The target is a Sel1 repeat protein from Pseudomonadota. Its binding site here spans several helices and their connecting loops, and offers a nanobody a hydrophobic patch along with a number of charged side chains.

Target sequence: MEAGRFEEAMEVFRPLARSGNADAEELIGVLYALGLGVERDPERAFDWYLRSSMKGHPGAQSGLGWYYETGLGLPAPDPVRAYLWYALSAIGGDEDALDSLEHITPRLSAEERARAEVLVDDYRVWMYPFR

Starting nanobody: EVQLVESGGGVVQPGGSLRLSCAASGFDISRRILYWYRQAAGIERELIAAIIGPTRTFYVDSVKGRFTISRDNSENTMYLQMNSLRAEDTGLYYCATDDDTSSKTRSFYWGQGTLVTVSS

Nothing here is measured at the bench: all structures and effects on binding are computed predictions. Residues are numbered sequentially along each chain, without an antibody numbering scheme.

At the start, the binder's Y35, A50, I52 and F58 gather around target L34, while its I33, I52 and P54 lie against target W66. All three binding loops form salt bridges: R31 in CDR1 with target E69, R56 in CDR2 with target E26, and D98 and K104 in CDR3 with target R40 and D41. Each mutation is made in the binder, on the best design so far, and is judged against that design.

The mutant with R to K at position 56 is predicted to bind the target about equally well. Lysine keeps this CDR2 position's salt bridge to target E26 and its contact with target V30, so either long, positive side chain seems to serve. A few new contacts elsewhere bring no clear benefit, and arginine stays.

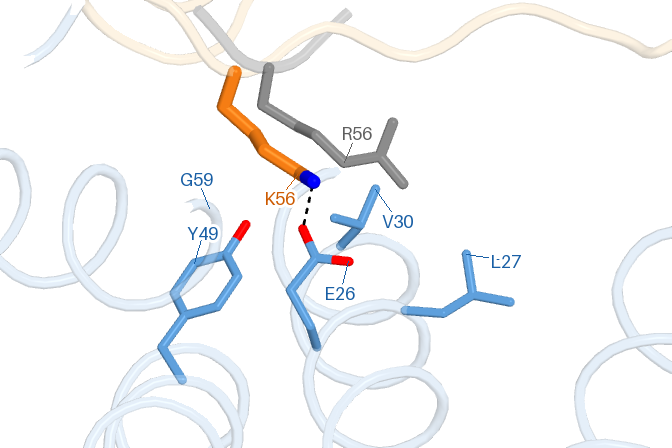
R to K at position 56 near target E26 and V30, with the old side chain in gray, the new one in orange and target residues in blue. Only one of the repeated predictions is pictured each time, with dashes for its possible hydrogen bonds; the text goes by what most predictions agree on, which may be fewer bonds.

When A to H at position 50 is applied, binding is expected to weaken sharply. The alanine, in CDR2, rests against target L34. The mutant cannot be placed reliably on the target, so its contacts are unknown, but a bulky, polar ring may not fit where a methyl group does. Alanine is kept.

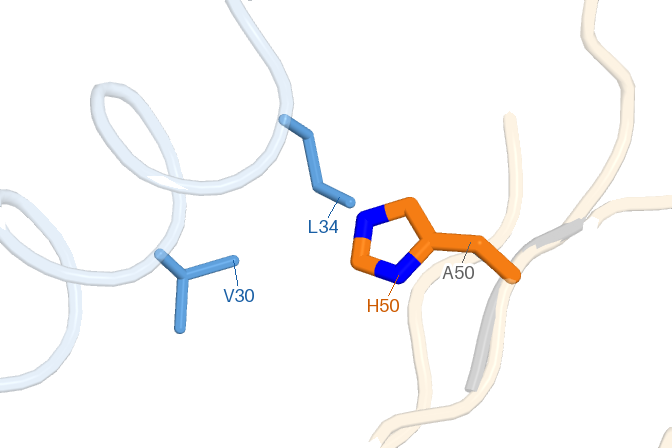
A to H at position 50, with the mutant laid onto the earlier design's pose beside target V30 and L34.

With F to I at position 58, predicted binding goes up greatly. Phenylalanine at this CDR2 position touches target F6, L34 and L36, whereas isoleucine trades L36 for V30. Elsewhere, binder I33 gains target L34, binder V60 gains target F6, and the backbone of binder T101 hydrogen-bonds to target R40, although binder I52 and R56 lose some packing. The smaller, branched side chain may let the hydrophobic surfaces settle together more comfortably. This mutant becomes the best design so far.

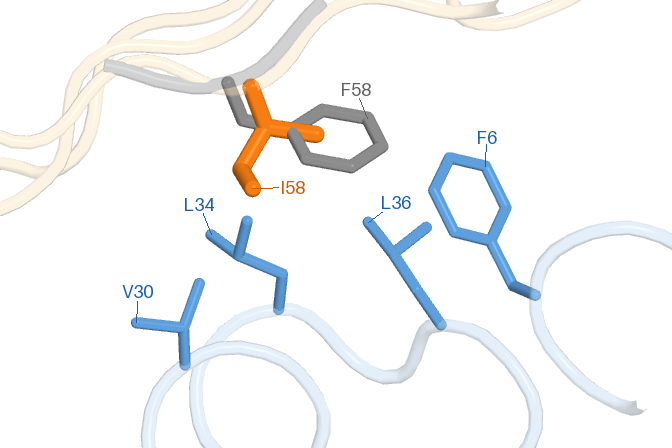
F to I at position 58, among target F6, V30, L34 and L36.

The mutant with S to M at position 102 is predicted to bind worse. The serine, in CDR3, only grazes target P42 and the target loop from G71 to L74. Methionine lies against G73 and L74 of that loop, but a greasy side chain may be a poor partner for exposed backbone. The mutation is dropped.

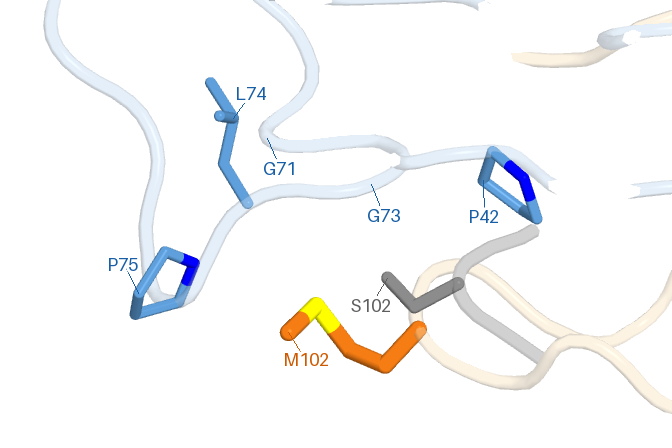
S to M at position 102, beside target P42, G71, G73 and L74.

When D to P at position 28 is applied, the modelled hold on the target weakens. Neither residue makes lasting contact with the target from this CDR1 position, though binder T101 loses its contact with target L72. Proline may restrict the loop's shape, but the contacts give no clear explanation. Aspartate remains.

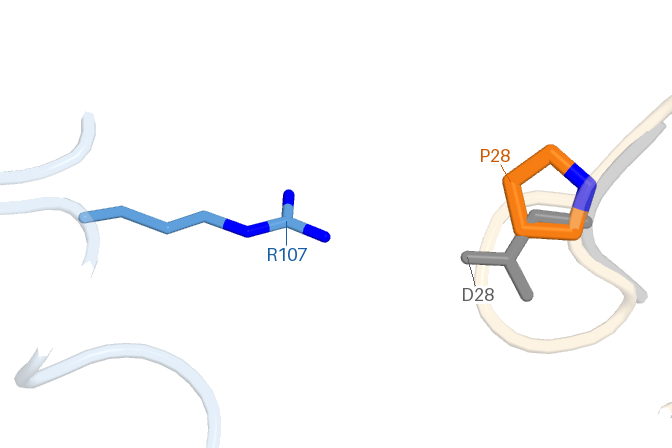
D to P at position 28, shown with target R107.

For I to T at position 58, computed binding goes down steeply. Threonine keeps target L34 but no longer reaches target F6 or V30, and binder T101 lets go of target R40 and L72. Threonine branches as isoleucine does, yet is shorter and polar, which suggests that the position needs hydrophobic reach as well as a compact shape. Isoleucine is retained.

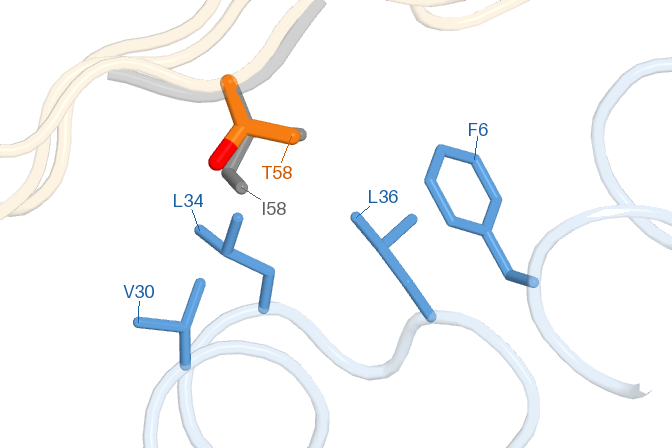
I to T at position 58, with target F6, V30, L34 and L36.

The mutant with R to I at position 56 is expected to bind far worse. Isoleucine finds target Y49 but gives up the salt bridge to target E26 and the contact with target V30, while binder I58 loses target F6. Since lysine is tolerated here, the likely requirement is a positive charge on a long, flexible arm. Arginine stays.

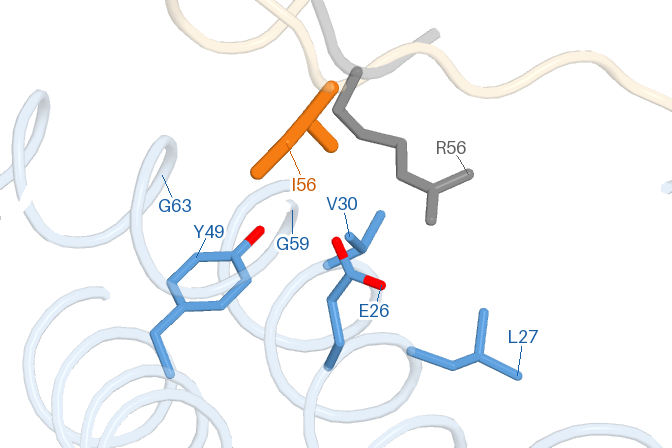
R to I at position 56, near target E26, V30 and Y49.

When R to Y at position 106 is applied, binding is predicted to weaken. This CDR3 arginine hydrogen-bonds to the backbone of target L34, while sitting close to the positive charge of target R40. Tyrosine removes that pairing of like charges and leans on R40, but loses the hydrogen bond. The bond may be worth more than the repulsion costs, and the mutation is set aside.

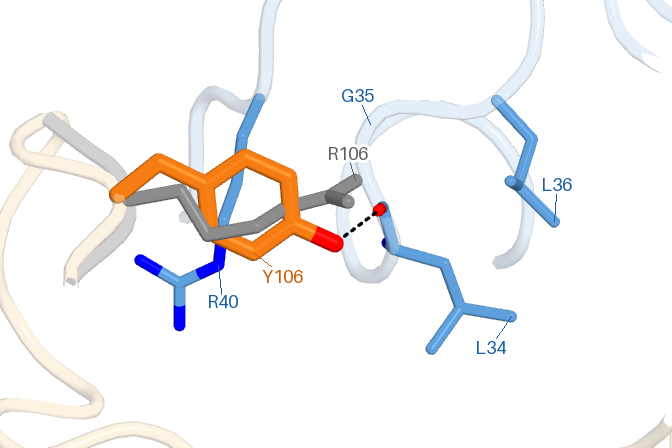
R to Y at position 106, beside target L34, G35, L36 and R40.

With S to N at position 102, predicted binding goes up. Where serine only brushes the target loop, asparagine hydrogen-bonds to the backbone of its G71 and G73 and rests against its L72. Glycines leave their backbone accessible, and an amide seems to have the length and polarity to use it. Although binder I52 loses target L34, this mutant becomes the best design so far, carrying I58 along with N102.

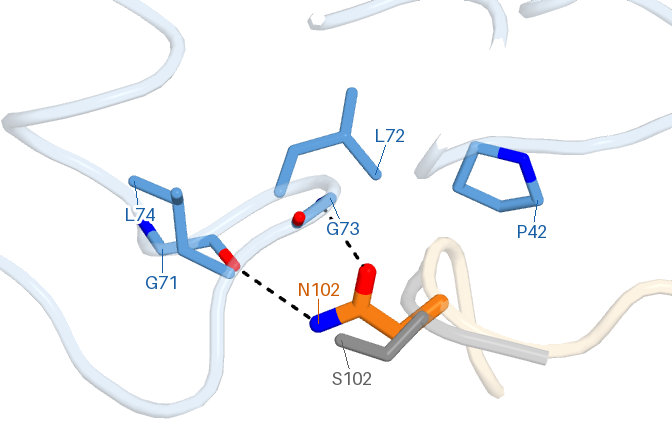
S to N at position 102, alongside target G71, L72 and G73.

The mutant with G to Y at position 53 is modelled as a weaker binder. Glycine, in CDR2, has only glancing contact with target W66. Tyrosine reaches target Y49, G63 and W66, and other contacts appear, including a hydrogen bond from binder T55 to target D96. However, binder P54 comes off target W66, so the ring may fit only by disturbing the loop. Glycine is kept.

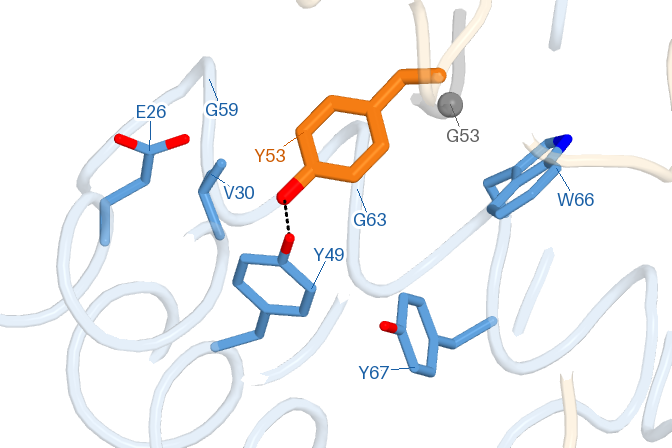
G to Y at position 53, among target Y49, G63 and W66.

When G to M at position 53 is applied, the interaction is expected to weaken. Flexible methionine also reaches target Y49, G63 and W66, and binder I33 gains target W66. No lost contact explains the result, so the cost may lie in giving up glycine itself. The mutation is not carried forward.

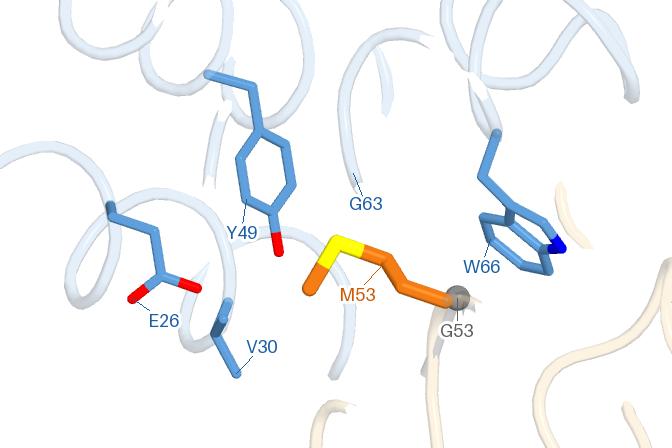
G to M at position 53, with target Y49, G63 and W66.

For G to I at position 53, computed binding goes down sharply. Like glycine, isoleucine hardly meets target W66. Binder I33 and I52 gain packing, but binder R31 loses its hydrogen bond to the backbone of target E69. A side chain that branches so near the backbone may be especially hard for this loop to accommodate, and glycine stays.

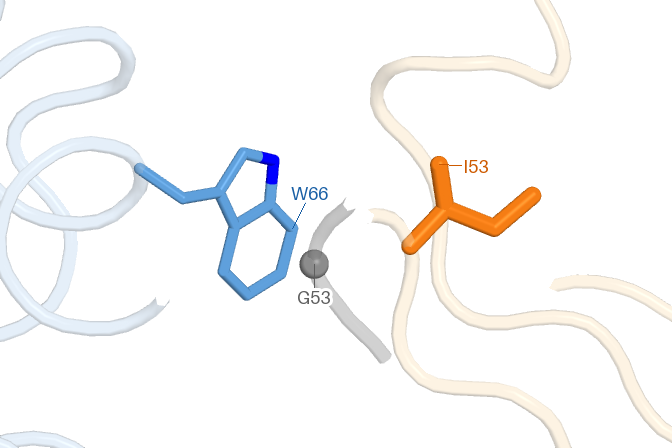
G to I at position 53, next to target W66.

The mutant with T to Y at position 55 is predicted to bind worse. Tyrosine keeps threonine's contact with target D96 and adds target S62, but its CDR2 neighbor P54 loses S62 in turn. The large ring may simply displace an existing contact while crowding the loop. Threonine is retained.

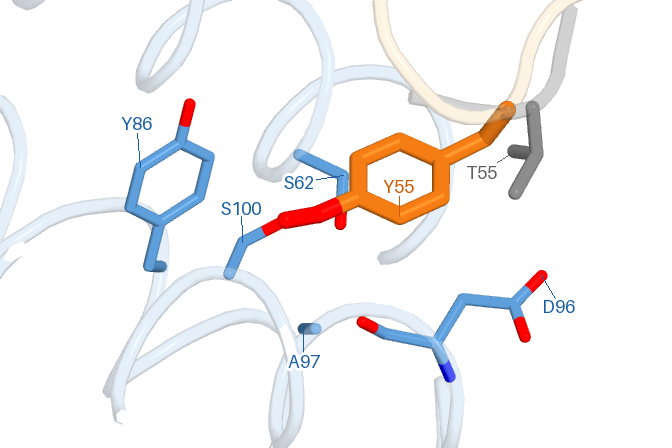
T to Y at position 55, near target S62, Y86 and D96.

When N to L at position 102 is applied, binding is expected to weaken greatly. Leucine is about the size of asparagine and lies against target L72 and G73, but its side chain cannot hydrogen-bond to the backbone of target G71 or G73. Together with the methionine mutant, this points to polar bonding as the source of asparagine's advantage. Asparagine stays.

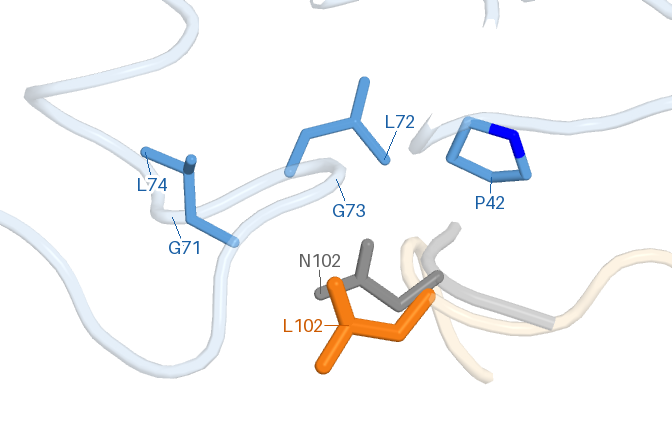
N to L at position 102, alongside target G71, L72 and G73.

With G to A at position 53, predicted binding goes down. Alanine only skims target G63 and W66, and contact with W66 passes from binder I52 to binder I33. Since even a methyl group carries a cost, the loop probably depends on glycine's small size or unusual backbone freedom. The best design so far is unchanged.

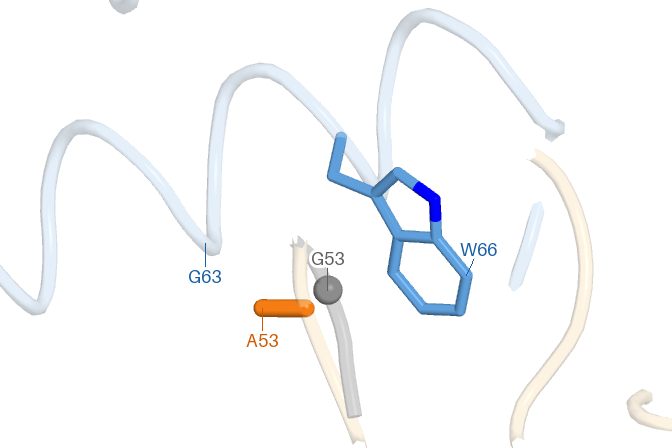
G to A at position 53, beside target G63 and W66.

The mutant with T to M at position 101 is predicted to bind better. Threonine, in CDR3, touches target L72 and hydrogen-bonds through its backbone to target R40. Methionine exchanges both for contact with target W66, whose broad ring plausibly suits a long, sulfur-containing side chain. Binder I33 also gains that ring, binder Y35 replaces binder S103 as a hydrogen-bond partner of target R40, and binder K104 loses packing against target D41 while keeping the salt bridge. The gain may reflect this whole rearrangement, and the mutation is kept.

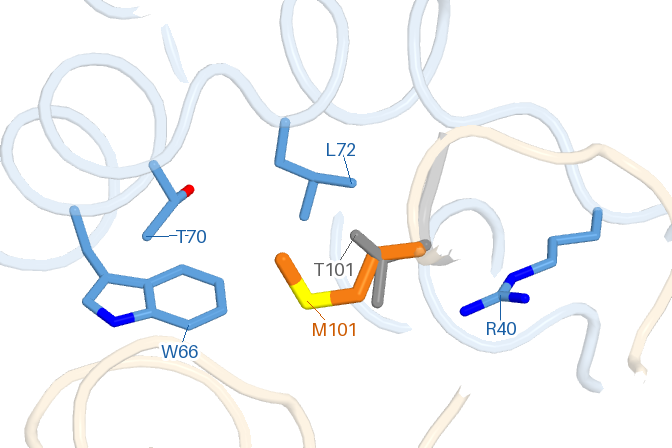
T to M at position 101, with target R40, W66, T70 and L72.

The best design overall combines F to I at position 58, S to N at position 102 and T to M at position 101. It is predicted to bind far better than the starting nanobody, and its interface is modelled with confidence.

Final nanobody: EVQLVESGGGVVQPGGSLRLSCAASGFDISRRILYWYRQAAGIERELIAAIIGPTRTIYVDSVKGRFTISRDNSENTMYLQMNSLRAEDTGLYYCATDDDMNSKTRSFYWGQGTLVTVSS

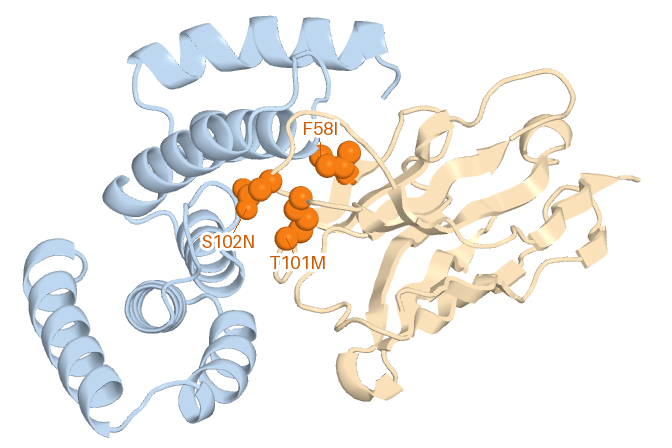
The whole final complex, with the target in pale blue, the binder in pale orange and the side chains that differ from the start as orange spheres.

The predictions favor a binder that covers the target's F6, V30, L34 and W66 with well-fitted hydrophobic side chains: isoleucine at position 58 and methionine at 101, supported by binder I33, Y35, I52 and P54. They also favor specific polar partners: arginine or lysine at 56 for target E26, asparagine at 102 for the backbone of target G71 and G73, and arginine at 106 for the backbone of target L34. Salt bridges from binder R31, D61, D98 and K104 to target E69, R5, R40 and D41, respectively, complete the modelled interface, though no mutant tests them.

The changes to avoid, by the same predictions, are replacing glycine at binder position 53, adding a bulky ring at 50, 55 or 106, and putting proline at 28. A short polar residue at 58 is also disfavored, as are hydrophobic residues at 56 and 102, where this target appears to want a positive charge and hydrogen bonds.